Client: The target is glucosamine 6-phosphate N-acetyltransferase from land plants (Embryophyta).

Target sequence: MAEATVRIADSDIGGDNQKFKIRRLEISDKGKGFIDLLGQLTVTGSVTDEEFNQRFDEISSYGDDHVICVIEEESSGRIAATGSVMIEKKFIRNCGKTGHIEDVVVDSRFRGKQLGKKVVEFLMDHCRSMGCYKVLLDSSVENKAFYEKCGLIHKGIQMSKYFD

Starting minibinder: GIEEYLKRIEEIKNDPDVPTLMYEVAADYEEEYLEVKKYGIDEEDFKEQVDRFYSYYLEWKAERNQ

Structure prediction before any mutation:
């Protein structure tokens, strides 16, 4: 399971037979618009190649405990969707584990193709394969229906404190 | 009938400001509408789900308009 690549076929043959593949983030994905895609979600700032490579190495060092997946549109090579999950190890539930999904975004130019659902399902499948007893995330109100269609249910509210 | 629910789905899809993941949901319900109309299965569940989705859309839209 070092590299899980699954093709997602768009069956529309009417001159728009787009092909997508879902896989883990690769270091070359910075050059495929990955940071620009994250910018559709929130502020990313300027990320240099060196900063990207260092963070990529840091995240990779966690192996299967921190997974970033991407969906690549094959004809353009552009990253069309992404999401991440971190696995938290706990003492409760007999030393159980939970998955925390973050940073789910679909490029608006590729909307309407269920790429977001594919991302979330990929990450939930990973959590299940790792023995997590649940997966959770925090959602905005406007995205609540999306996560409900992915099978998540509303359980509570997010509380946060920003430093600096 | 069920056709009025398609109009709600289309309203959301045609909103130029709609968030991308909300658009994804609307597109998914549009496909589900075709299944429900063709086979007549789970029509009331579909209506309830689209009603809830539409209420989220209206809430989001109201907040943007202040």
């Amino acid at each position: 399971m070092a590299e899980a690549t699954v093709r997602i076929a768009d069956s529309d043959i009417g001159g728009d037979n787009q092909k997508f593949k879902i896989r883990r983030l690769e270091i070359s994905d910075k050059g495929k618009g990955f940071i620009d895609l994250l910018g559709q979600l929130t502020v990313t700032g300027s990320v240099t190649d060196e900063e990207f490579n260092q963070r990529f190495d840091e995240i990779s060092s966690y192996g299967d405990d921190h997974v970033i997946c991407v969906i690549e549109e094959e004809s353009s090579g552009r990253i069309a969707a992404t999401g991440s999950v971190m696995i938290e190890k706990k003492f409760i539930r007999n030393c159980g584990k939970t998955g925390h999904i973050e940073d789910v975004v679909v490029d608006s130019r590729f909307r309407g193709k269920q790429l977001g659902k594919k991302v979330v399902e990929f990450l939930m499948d990973h959590c299940r394969s790792m023995g997590c007893y649940k997966v959770l995330l925090d959602s905005s109100v406007e995205n609540k229906a999306f996560y409900e269609k992915c099978g998540l249910i509303h359980k509570g509210i997010q509380m946060s404190k920003y430093f600096d | 009938g069920i056709e009025e629910y398609l109009k709600r789905i289309e309203e959301i899809k045609n909103d130029p400001d709609v968030p991308t993941l909300m658009y994804e949901v609307a597109a998914d319900y549009e496909e589900e509408y075709l299944e429900v109309k063709k086979y007549g299965i789970d029509e009331e569940d579909f209506k309830e789900q689209v009603d809830r989705f539409y209420s989220y859309y209206l809430e989001w839209k109201a907040e943007r308009n202040q």

Consultant: All structures and binding effects discussed here are computed predictions, not measurements.

Client: The first candidate is T20V. What does the binder's Thr20 touch, and what happens?

Consultant: Thr20, in helix 2, rests against the target's Val106; every residue we discuss numbered above 100 is the target's. Affinity is expected to stay about level. Valine, similar in shape, keeps that contact and adds Ser108. The starting design remains our reference, the best so far.

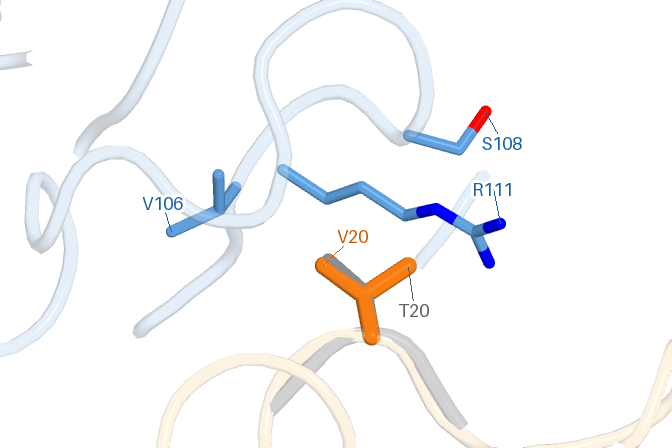
T20V beside Val106, Ser108 and Arg111, with the old side chain gray, the new one orange and target residues blue. Dashes in these pictures mark polar contacts in a single prediction; the description keeps to bonds found in a majority of the models.

Client: What about P19S, in the loop before helix 2?

Consultant: Pro19 lies against Glu142. The replacement is predicted to stabilize the complex and becomes the reference. Ser19 hydrogen-bonds to Asn143 and, through its backbone, to Glu142. Proline has neither a hydroxyl nor a backbone NH, which probably explains the gain, although neighboring contacts shift too.

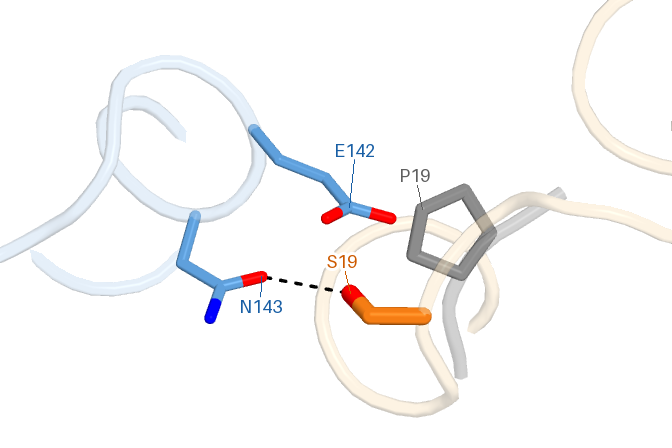
P19S with target Glu142 and Asn143.

Client: And E24K, in helix 2?

Consultant: Glu24 touches Gln114 and hydrogen-bonds to the backbone of Gly116 and Lys117. Lysine is expected to reduce affinity sharply, and no reliable binding arrangement emerges. Backbone NH groups at the start of a target helix plausibly welcome a carboxylate and disfavor a positive charge.

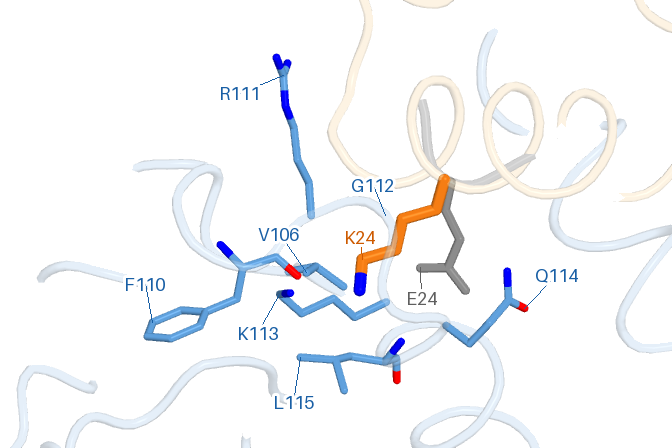
E24K overlaid on the reference pose, near target Arg111, Gly112, Gln114 and Leu115.

Client: How does M22N fare?

Consultant: Met22, in helix 2, leans on Glu142. Asparagine is predicted to destabilize the complex. It still reaches Glu142, but the binder's Trp60 loses its hydrogen bond there. A short polar side chain may fill the space less well.

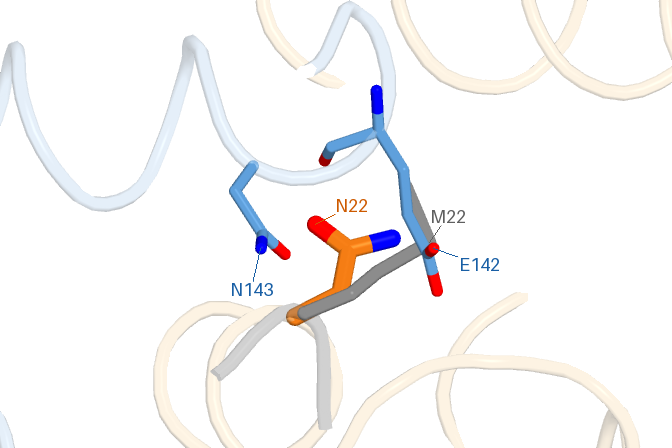
M22N with target Glu142 and Asn143.

Client: And M22Y, at that same Glu142 contact?

Consultant: A large drop in affinity is expected. Tyrosine keeps the contact, but helix 2 loses packing against Val104, Val106 and Ala145 while gaining contacts along residues 112 to 115. The ring may push the helix aside. Both results suggest that methionine's flexible, nonpolar chain fits best of the three.

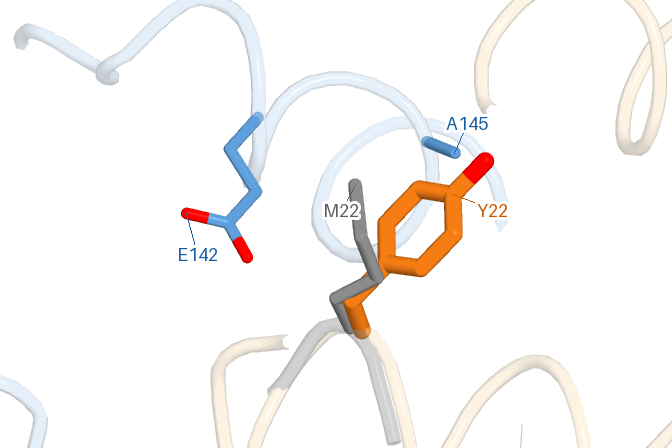
M22Y with target Glu142 and Ala145.

Client: What if D17E, T20F, L21K and R52K come together?

Consultant: The loop's Asp17 grazes Glu142. Thr20 touches Val106, Ser108 and Arg111, hydrogen-bonding to Val106's backbone. Leu21 nestles against Val104, Asn143 and Phe146, and Arg52, in helix 3, pairs with Glu148. The set is predicted to destabilize the complex greatly. Lys52 keeps the salt bridge and Phe20 spreads toward Phe146, but Glu17 makes no lasting contact and Ser19 leaves Glu142. Lys21 bonds to Val104's backbone, yet its charge beside Phe146 and Tyr147 could be costly. No single replacement can be blamed.

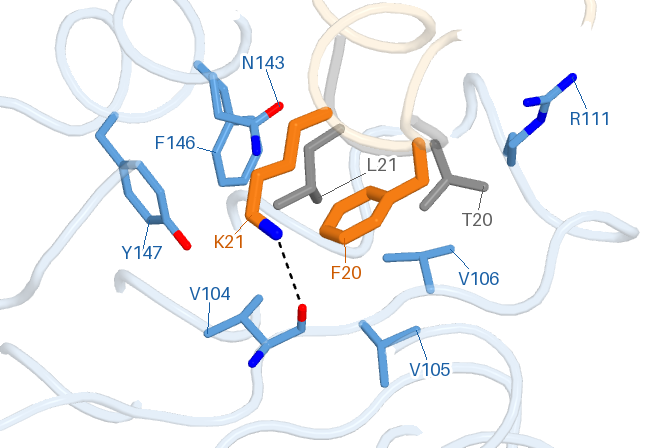
T20F and L21K with target Val104, Val106, Arg111, Asn143, Phe146 and Tyr147.

Client: How about V18L, L21M, E24R and E59D?

Consultant: The loop's Val18 brushes Glu142, Leu21 and Glu24 sit as before, and Glu59, in helix 3, touches Val141. Expected affinity falls steeply, with no dependable placement of the binder. Arg24 repeats the charge reversal of E24K, making it a suspect, though the other three may contribute.

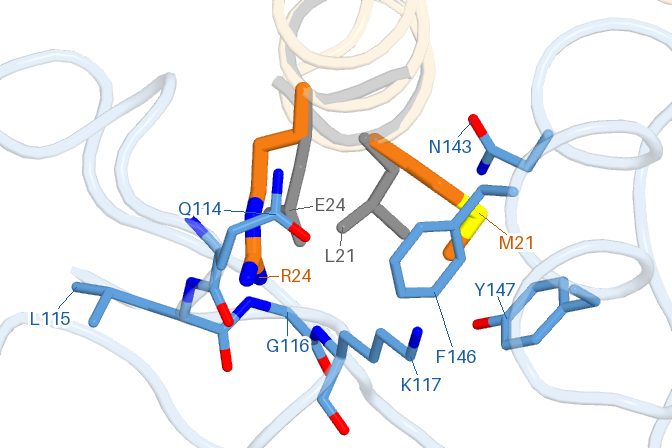
E24R and L21M overlaid on the reference pose, near target Gln114, Gly116, Lys117, Asn143 and Phe146.

Client: What does V18K do by itself?

Consultant: Val18 has only that glancing contact with Glu142. Lysine is predicted to destabilize the complex severely. It lands near Arg111, and the binder's Thr20 and Leu21 lose packing on Val106 and Val104, respectively. Repulsion between the positive charges is the likely cause.

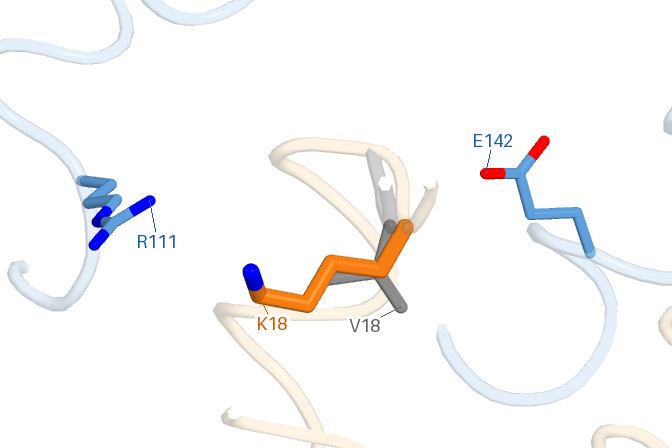
V18K with target Arg111 and Glu142.

Client: And L21A?

Consultant: Leu21 fills the space by Val104, Asn143 and Phe146. Alanine is expected to reduce affinity drastically, leaving no convincing bound arrangement. A lone methyl group presumably cannot replace this hydrophobic anchor.

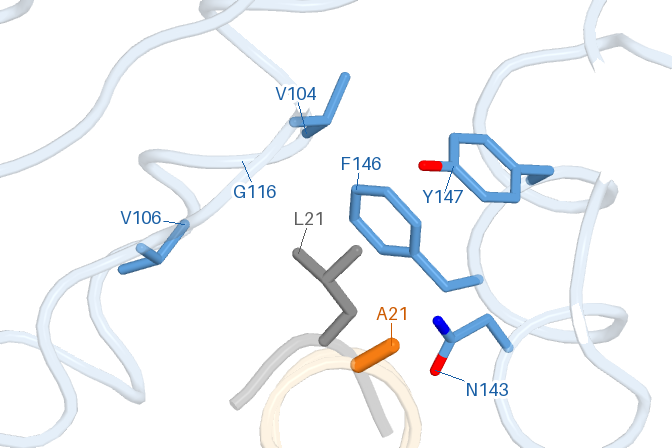
L21A with target Val104, Val106, Asn143, Phe146 and Tyr147.

Client: What about Y23F, in helix 2?

Consultant: Tyr23 lies across Arg111 and Gly112. Predicted affinity is essentially unchanged. Phenylalanine keeps both contacts, so the hydroxyl seems dispensable. The reference retains tyrosine.

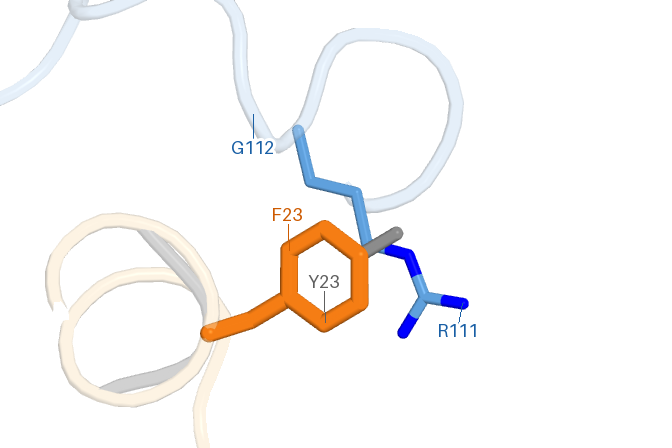
Y23F with target Arg111 and Gly112.

Client: Does E59Q make a difference?

Consultant: Glu59 touches only Val141. The complex is predicted to be about as stable as the reference. Glutamine makes the same contact, which apparently needs no charge. Glu59 stays.

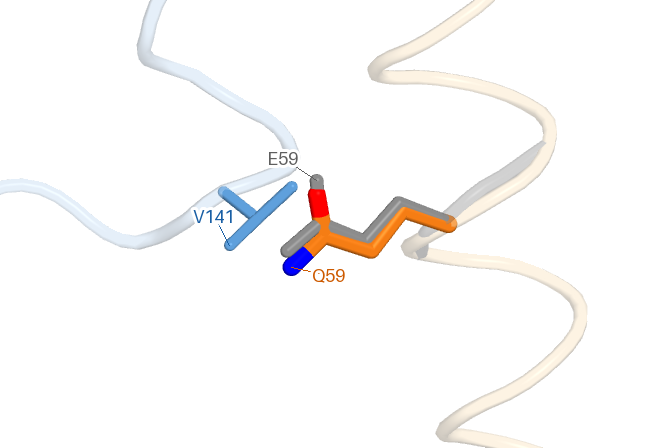
E59Q with target Val141.

Client: And F53L, in helix 3?

Consultant: Phe53 covers Ala145. Little change in affinity is expected. Leucine covers it too, suggesting that an aromatic ring is optional. Phe53 is kept.

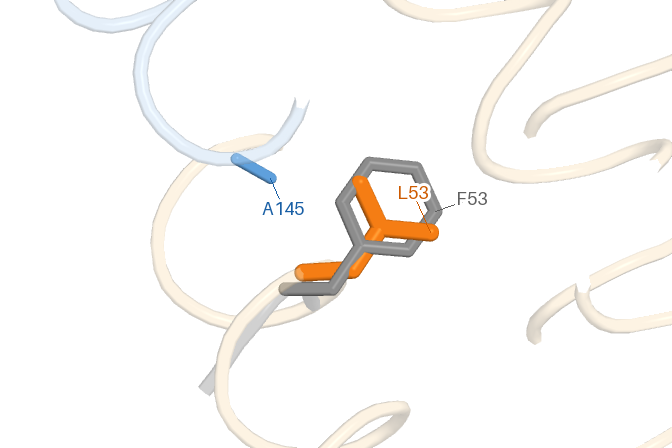
F53L with target Ala145.

Client: How does D28Q compare?

Consultant: Asp28, in helix 2, forms a salt bridge with Lys149. Glutamine is expected to reduce affinity. It touches Gln114 and Lys149 but cannot pair charges, and a new bridge from the binder's Glu32 to Lys149 apparently fails to compensate.

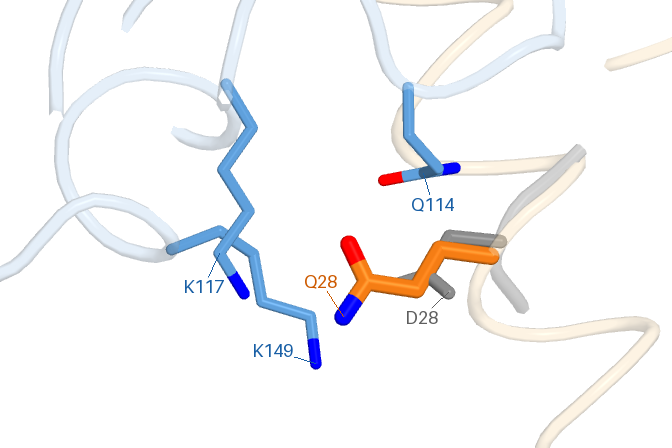
D28Q with target Gln114, Lys117 and Lys149.

Client: What happens with E10Q, T20V, E24D and L34V together?

Consultant: Glu10, in helix 1, and Leu34, in helix 2, have no lasting target contact. Thr20 sits by Val106, Ser108 and Arg111, while Glu24 touches Gln114 and bonds to the backbone of Gly116 and Lys117. The combination is expected to enhance affinity, and all four enter the reference. Val20 keeps the packing without the hydrogen bond, Leu21 loses Val104, and Gln10 and Val34 stay off the target. Asp24 hydrogen-bonds to the backbone of Gly112 and Gln114, and its own backbone also bonds to Gln114. The shorter acid may suit that loop, but its share of the gain is not isolated.

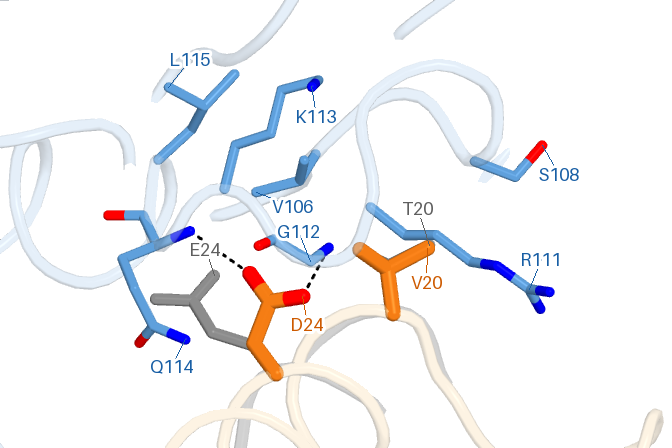
E24D and T20V with target Val106, Ser108, Arg111, Gly112 and Gln114.

Client: What about A27L, in helix 2?

Consultant: Ala27 only skims Gly112. Predicted stability hardly moves. Leucine makes firmer contact, but a glycine probably offers too little surface to reward it. Alanine stays.

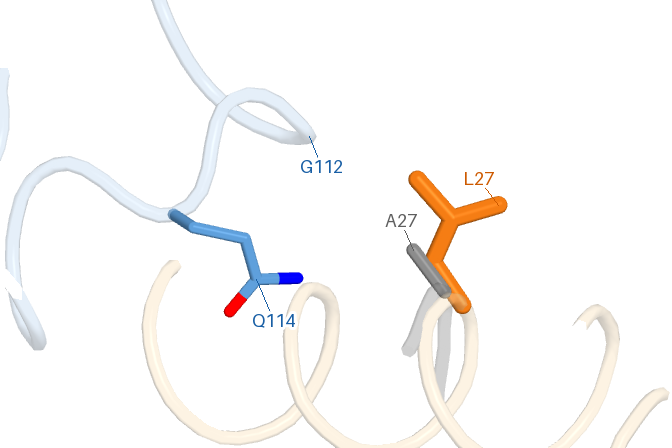
A27L with target Gly112 and Gln114.

Client: And L21I?

Consultant: Leu21 now rests on Asn143 and Phe146. Isoleucine is predicted to destabilize the complex strongly. It keeps both contacts, but the binder's Ser19 loses its hydrogen bonds to Glu142 and Asn143. Branching nearer the backbone may disturb the start of helix 2, so shape seems to matter alongside hydrophobicity.

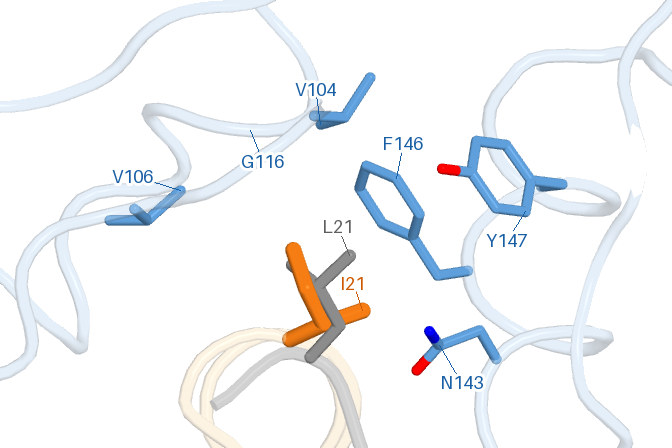
L21I with target Val104, Val106, Asn143, Phe146 and Tyr147.

Client: How does W60A fare, in helix 3?

Consultant: Trp60 presses against Glu142 and hydrogen-bonds to it. Alanine is predicted to stabilize the complex and joins the reference. It still touches Glu142, which gains a salt bridge with the binder's Arg64. Removing the large ring may make room for that pairing.

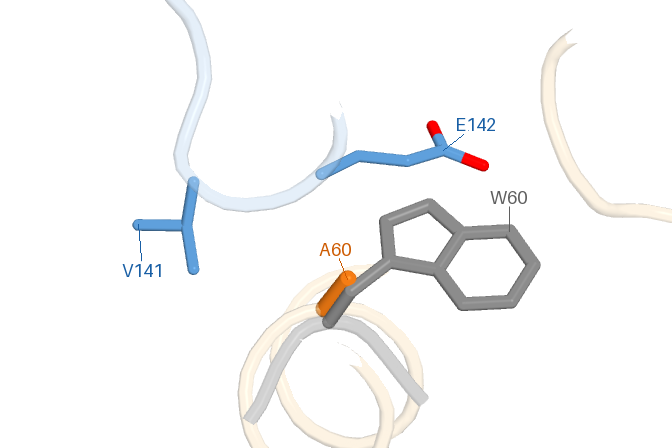
W60A with target Val141 and Glu142.

Client: What about D17N, L21F, Y23W and D24N together?

Consultant: Asp17 grazes Glu142, Leu21 meets Asn143 and Phe146, Tyr23 covers Arg111 and Gly112, and Asp24 bonds to Gly112 and Gln114. The set is expected to reduce affinity. Asn17 still grazes Glu142 and Phe21 adds Val104 and Val106, but Trp23 loses Gly112 and Asn24 keeps only the Gly112 bond. The salt bridges from the binder's Asp28 and Arg64 also vanish. Weakened polar contacts may outweigh the added packing, though the four effects cannot be separated.

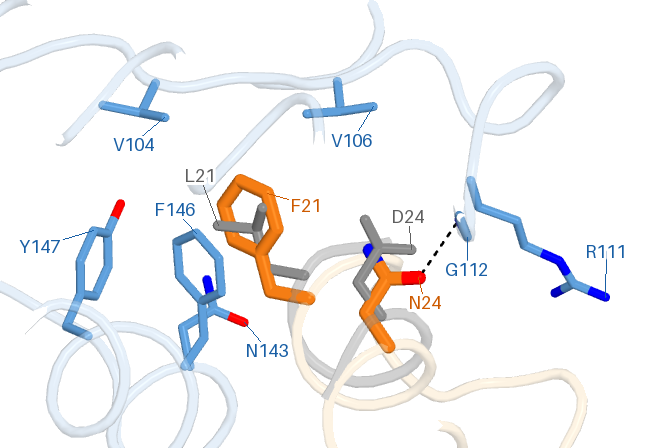
L21F and D24N with target Val104, Val106, Arg111, Gly112, Asn143 and Phe146.

Client: Which design is best overall?

Consultant: The one carrying E10Q, P19S, T20V, E24D, L34V and W60A. Its interface is confidently modelled, and it is expected to bind far more tightly than the starting design.

Final sequence: GIEEYLKRIQEIKNDPDVSVLMYDVAADYEEEYVEVKKYGIDEEDFKEQVDRFYSYYLEAKAERNQ

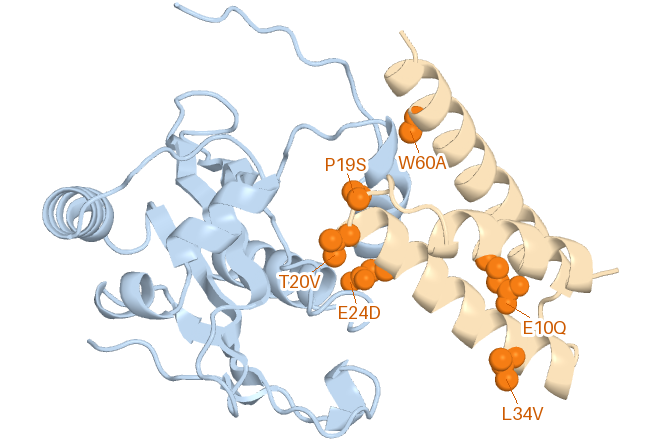
The final complex, with the target pale blue, the binder pale orange and side chains that differ from the start as orange spheres.

Client: So what does this target want from a binder?

Consultant: The predictions favor an interface centered on the start of helix 2: serine at 19 bonding to Glu142 and Asn143, leucine at 21 against Phe146, methionine at 22, and an acid at 24 facing the backbone around Gly112 and Gln114. They also favor Asp28 paired with Lys149, and a small residue at 60 with Arg64 reaching Glu142. The binder's Val25, Tyr29, Arg52 and Tyr56 line the target helix from Lys144 to Lys149, though none was varied alone. Positions 20, 23, 27, 53 and 59 tolerate the replacements tried singly.

The predictions disfavor a positive charge at 18 or 24, alanine or isoleucine at 21, asparagine or tyrosine at 22, and neutral glutamine at 28.